How does a nanobody grip a surface that mixes positive charges and polar amides with greasy, partly aromatic side chains? Charged and polar groups need partners to replace the water they lose, while nonpolar ones need a close fit. The target here is a four helix bundle protein from Bacteroidota, possibly just one domain of it.

Target: MERMLRHNFKNLRIWQKSMDLVDLIYAYTDDLPIEERYNLISQINRSVCSVPSNIAEGSGKRTSLHFGEFLTTALTSSFELDTQLLICKRRCYGSSKKLEECLELLAEVQKMIFAFREYILNNEIRTQNLNS

Starting nanobody: QVQLVEYGGGSVQAGGYLRLSCVASGSISGIPILGWYRQAPGKERELVASIIGYDVTDYADSVKGRFTISRDNAKNTVYLQMNSLKPEDTAVYYCAALDLSRGPYWYWGQGTQVTVSS

Folding the sequences together gives this model.
Amino acid sequence: MERMLRHNFKNLRIWQKSMDLVDLIYAYTDDLPIEERYNLISQINRSVCSVPSNIAEGSGKRTSLHFGEFLTTALTSSFELDTQLLICKRRCYGSSKKLEECLELLAEVQKMIFAFREYILNNEIRTQNLNS
Amino acid sequence: QVQLVEYGGGSVQAGGYLRLSCVASGSISGIPILGWYRQAPGKERELVASIIGYDVTDYADSVKGRFTISRDNAKNTVYLQMNSLKPEDTAVYYCAALDLSRGPYWYWGQGTQVTVSS
């Protein structure tokens, strides 16, 4: 058996893609107006960093239910980010090409987190029904 | 813990096809992430395909449109259908599972060799 248990959360594609999203977001926010440094830029960078952070923290929990709670937090942070990027779009901030790339990867990450969380929650529901 | 065994590797000429199977020792219905990875000599192991939950799939760009991952929970089996094979697909292919029953542990099979001749 290989040492595949080391760094388990780093094997998660949702974590890997959310880290790629962090890179894209920072490349985008680097070009935003300096007037937004302590407003939209700060909020966006905080929101995007929260996504992989909650995935990683959840992966360390002993139960799938607790993991699911952190996946929910990752997903809601991604909704905050989504809204902040749409504000930037309405303001015509930064590179529209970079913004669209961010929105595309964000949507993919949201879909993957949602599918993962829903699968583990549905298994809990099925287990309870079988035991009743 | 789940044990995974890969089947279906072999040698094929470019343009051919192979179907890999990964049979689990126990139920896979509670396993939220199943996937196939590959490692060519001298390279790092890389994602080929994964399936998250029931039907959300993720593929490496190099295999999109040619490879299809699927899961059959009734047979405790994960498949990788590989069409239009290229010499660049030559590698050892590993099945992987994220099993949450005892924590977020990844489990890997022993690998199966796929060799594509030009």

Every structure and outcome below reflects a computer model's picture of the interface, and none is a laboratory measurement. Numbering is sequential along each chain, not an antibody scheme. Each trial is compared with the incumbent, the best design so far. Changes are always in the binder.

Problem 1. The starting design has no reliable pose, so I33 in CDR1 has no assignable contacts. Would I33E help or hurt the predicted interaction?

Solution. Help, greatly, and this becomes the incumbent. A pose emerges with E33 against target R13. An acid probably suits that positive neighbour better than isoleucine does.

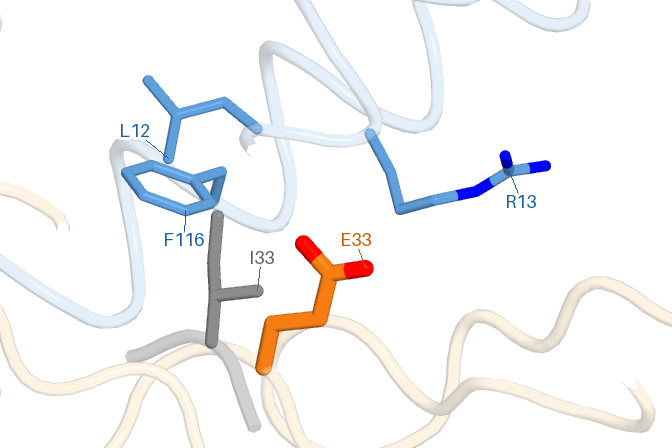
I33E near target L12, R13 and F116, with the old side chain gray, the new one orange and target residues blue. Throughout, dashed lines are the polar contacts of just the one model drawn; a bond that most other predictions lack is treated as absent in the text.

Problem 2. Binder P32 rests on target F116 and I120, and W106 in CDR3 on target N11. Is P32L with W106Q a gain, a loss or neutral for predicted binding?

Solution. A large loss, with no dependable pose. Both changes remove a ring that lay against the target, and either could be responsible.

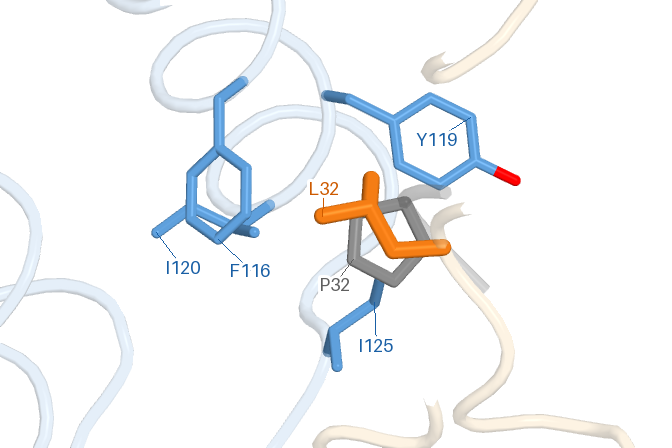
P32L with target F116, Y119, I120 and I125.

Problem 3. In CDR3, G103 grazes target L5, while P104 sits on target S59 and hydrogen-bonds through its backbone to N8. Does G103K with P104T reduce predicted affinity?

Solution. No, it seems steady, and the incumbent stays. K103 brushes target R6 and N8, and T104 brushes M4 and L5. The proline's contacts appear dispensable at this stage.

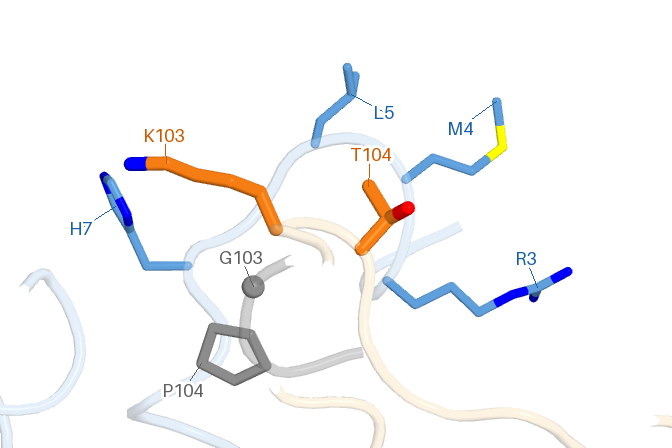
P104T and G103K near target R3, M4, L5 and H7, with the old binder laid onto the new pose.

Problem 4. I52 in CDR2 fits against target M112, A115 and F116, and P104 meets N8 and S59. Should we expect I52A with P104R to leave binding intact or change it?

Solution. Change it, much for the worse in the model. The pose shifts, A52 keeps no stable contact, and binder V56 leaves target K111, M112 and A115. R104 lies near target K61 and R62. Lost nonpolar packing and charge repulsion are both plausible causes.

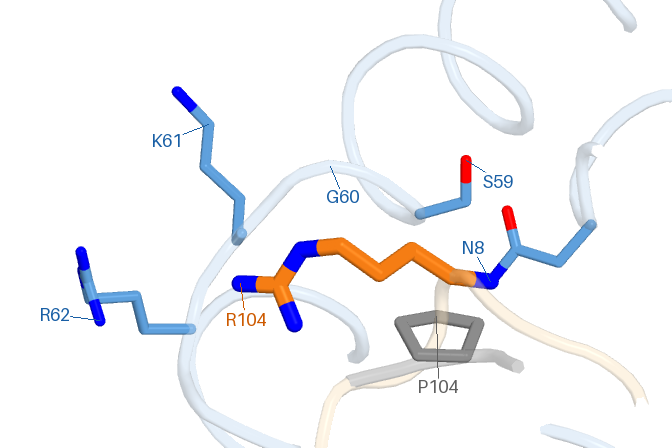
P104R near target N8, S59, K61 and R62, with the old binder laid onto the new pose.

Problem 5. G53 in CDR2 lightly touches target A115 and Y119, and L100 in CDR3 leans on target F67. How does G53T with L100F affect predicted recognition?

Solution. It suffers badly. T53 packs against target Y119 and F100 against I120, but binder S29 and R71 lose hydrogen bonds to Y119, and Y54 loses its packing there. Added bulk may displace a better arrangement around that tyrosine.

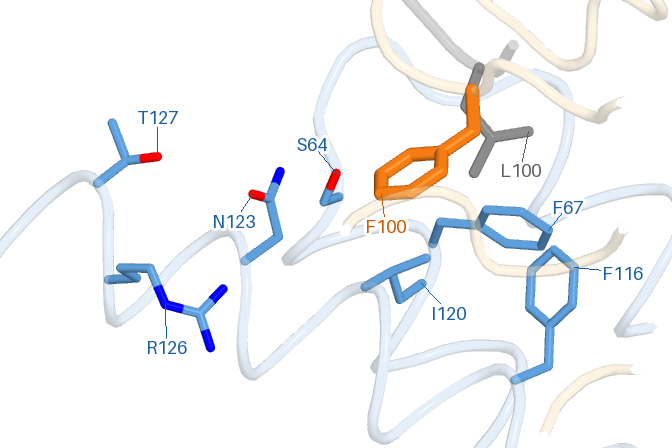
L100F with target F67, F116, I120 and N123.

Problem 6. P104 still meets target N8 and S59, and binder Y105 skims N8. Would P104S with Y105K help or hurt the modelled interaction?

Solution. Neither, really, so the incumbent stays. S104 lies against target N8, and K105 grazes N11. New backbone hydrogen bonds, from S104 to N11 and binder G103 to N8, may offset what is lost.

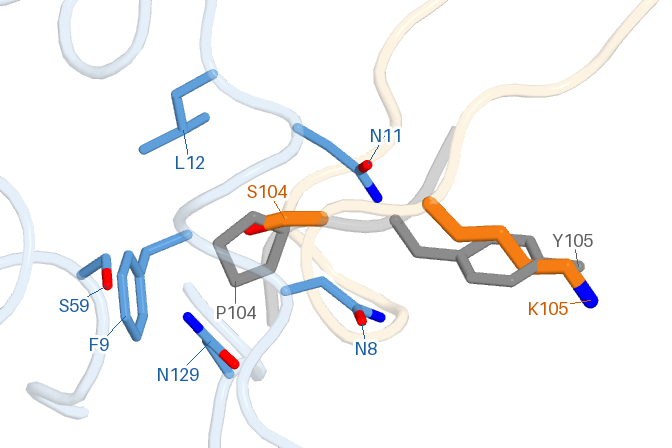
P104S and Y105K near target N8, N11, L12 and S59.

Problem 7. G30 in CDR1 only brushes target Y119, as Y105 does N8. Label G30H with Y105G a predicted gain, loss or neutral.

Solution. A gain, and both changes enter the incumbent. H30 lightly touches target Y119 and N123, and G105 touches R6, H7 and N11 just as lightly. Binder P104, however, gains backbone hydrogen bonds to N11 and to the backbone of N8. Glycine may let the loop settle closer, though neither change is tested alone.

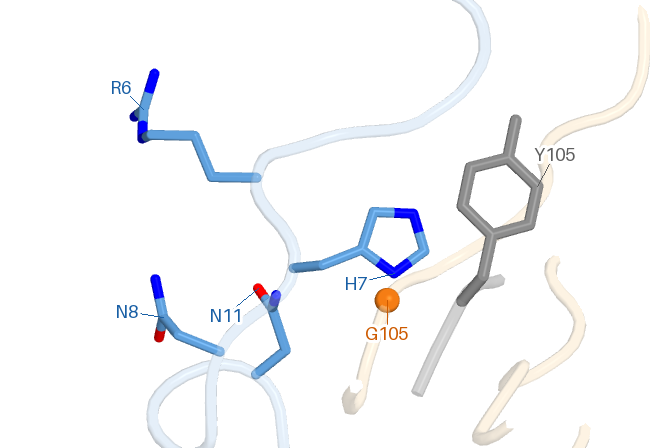
Y105G with target R6, H7, N8 and N11.

Problem 8. G53 sits at the edge of target A115 and Y119, and G103 now skims target H7. Does G53M with G103E reduce computed affinity?

Solution. Yes, it seems to fall sharply, and no convincing pose remains. Position 53 may lack room for a side chain, but the acid at 103 could also contribute.

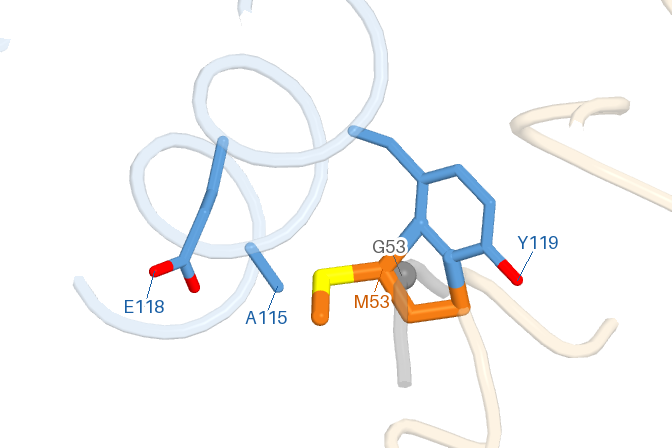
G53M with target A115, E118 and Y119.

Problem 9. I52 covers target M112, A115 and F116, while G105 grazes R6, H7 and N11. Should I52N with G105D leave predicted binding intact?

Solution. No, it becomes far worse, with no reliable pose. A polar amide probably suits this greasy patch poorly, and aspartate may also disturb CDR3.

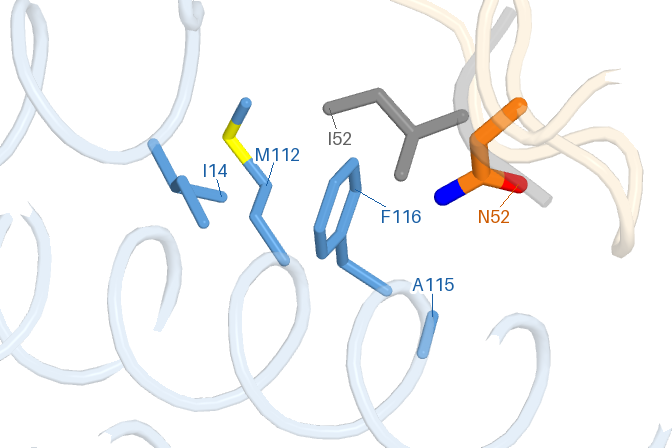
I52N with target I14, M112, A115 and F116.

Problem 10. E33 packs against target R13 and forms a salt bridge with it, while Y107 in CDR3 hardly reaches target M4. What does E33D with Y107M do to modelled recognition?

Solution. It improves, and both changes are carried forward. D33 keeps the salt bridge, and M107 has no lasting target contact. The shorter acid may hold the charge pair more neatly, but the contacts do not settle which change helps.

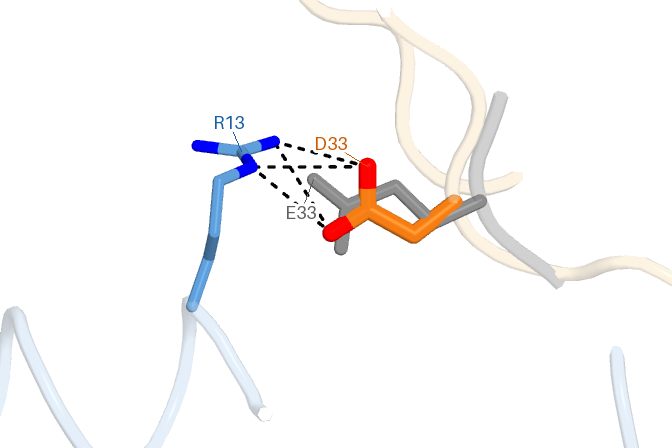
E33D with target R13.

Problem 11. L98 in CDR3 nestles against target L12 and F116. Would L98K help or hurt the predicted interaction?

Solution. Hurt, severely, leaving no trustworthy pose. Lysine likely forces a charge into a spot that favors nonpolar packing.

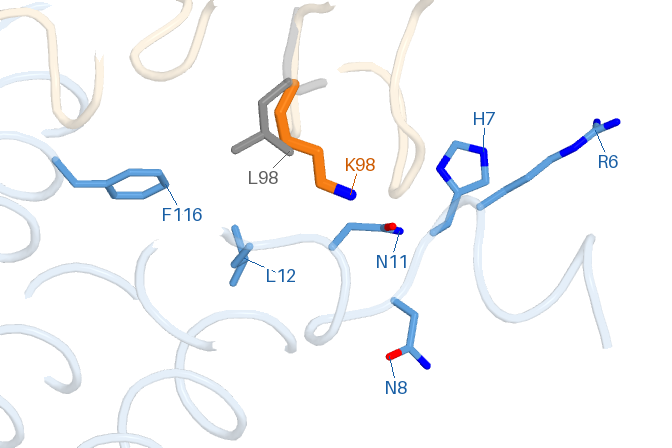
L98K near target N11, L12 and F116, with the variant laid onto the earlier design's pose.

Problem 12. P104 now packs against target N8, L12 and S59, with backbone hydrogen bonds to N8 and N11. Is P104E a gain, a loss or neutral in the prediction?

Solution. A loss. E104 only brushes N8 and N11. Threonine and serine were tolerated in earlier pairs, so either proline matters more in the settled loop or a long, charged side chain fits poorly.

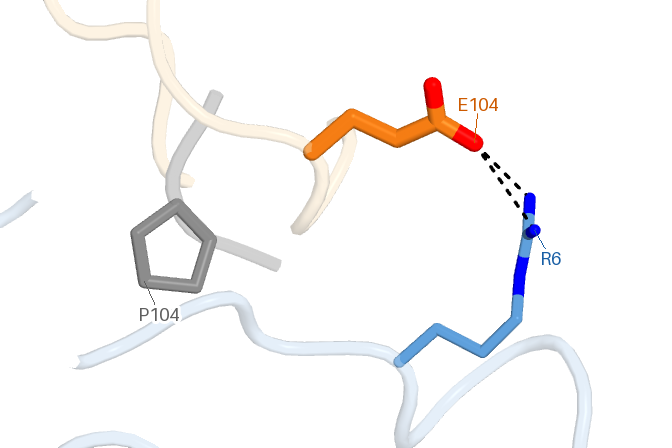
P104E near target R6, with the old binder laid onto the new pose.

Problem 13. I52 contacts target R13, M112, A115 and F116. Does I52F reduce predicted affinity?

Solution. Yes, it seems to drop. F52 packs against target I14, M112 and F116, and binder P32 gains contact with Y119. But binder V56 leaves A115, L98 leaves L12, and N73 loses its hydrogen bond to Y119. The ring probably pushes its neighbours out of place, so shape appears to matter alongside greasiness.

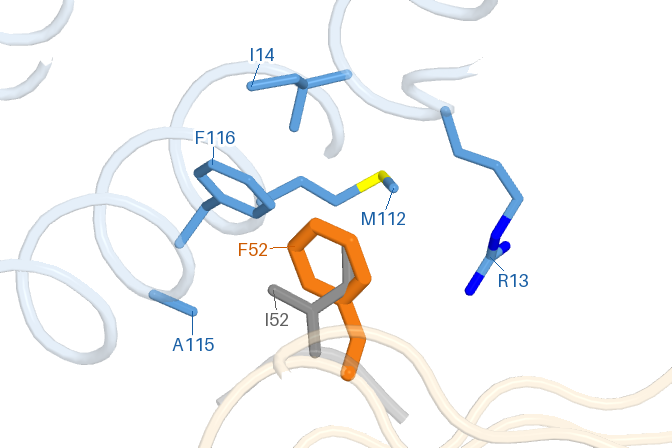
I52F with target R13, I14, M112, A115 and F116.

Problem 14. L98 still spans target L12 and F116. Should we expect L98S to preserve binding or alter it?

Solution. Alter it, with a steep predicted decline. S98 scarcely reaches L12, and the pose shifts. Binder D33 and S50 lose their bonds to target R13, and P104 its backbone pairing with N8. Taken with L98K, this suggests that leucine's nonpolar bulk anchors the wider interface.

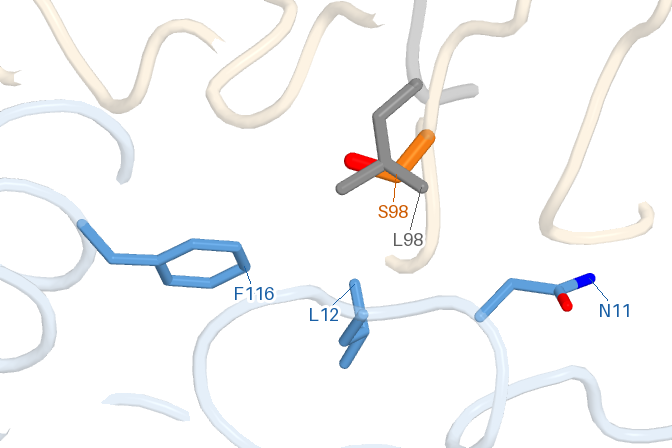
L98S with target N11, L12 and F116.

Problem 15. D33 forms a salt bridge with target R13, and G53 skims A115 and Y119. How does D33S with G53Y affect computed recognition?

Solution. It suffers greatly, and no credible pose is found. Losing the charge pair and crowding position 53 could each explain it.

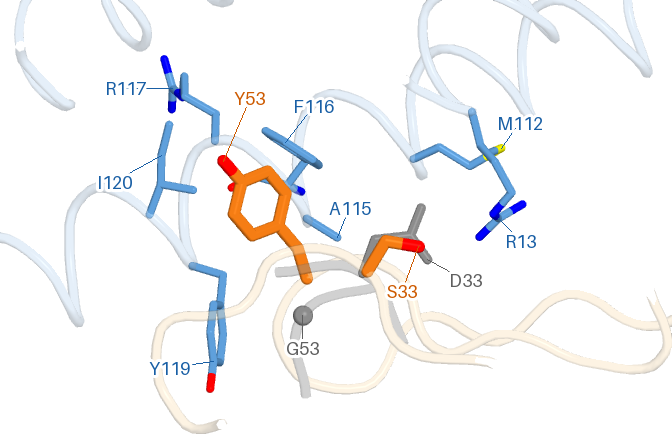
G53Y and D33S near target R13, A115, F116 and Y119, with the variant laid onto the earlier design's pose.

The best design overall is the incumbent from trial 10, carrying G30H, I33D, Y105G and Y107M. It has a confidently modelled interface and is predicted to bind far better than the start.

Final nanobody: QVQLVEYGGGSVQAGGYLRLSCVASGSISHIPDLGWYRQAPGKERELVASIIGYDVTDYADSVKGRFTISRDNAKNTVYLQMNSLKPEDTAVYYCAALDLSRGPGWMWGQGTQVTVSS

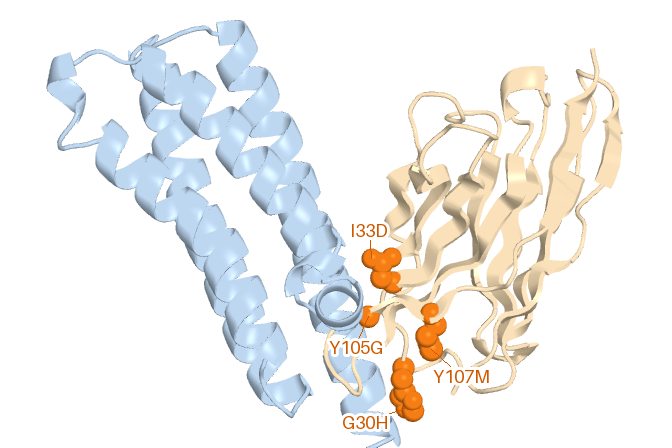
The final complex, with the target pale blue, the binder pale orange and side chains that differ from the start as orange spheres.

What does this target want? The predictions favor an acid at binder position 33 facing target R13, supported by binder S50 and by D58, which also pairs with target K17. They favor medium-sized aliphatic side chains on the nonpolar patch: I52 against M112, A115 and F116, and L98 against L12 and F116. Binder P32 and L100 add packing on F116.

Target Y119 takes hydrogen bonds from the backbone of binder S29 and from framework R71 and N73, plus packing from Y54. In CDR3, the favored design keeps P104 and W106 against the target stretch from N8 to R13, with glycine between them.

The clearest things to avoid, each predicted to cost binding on its own, are lysine or serine at 98, phenylalanine at 52 and glutamate at 104. Shrinking 52 or making it polar also looks risky, as does any side chain at 53, although that evidence comes only from paired changes.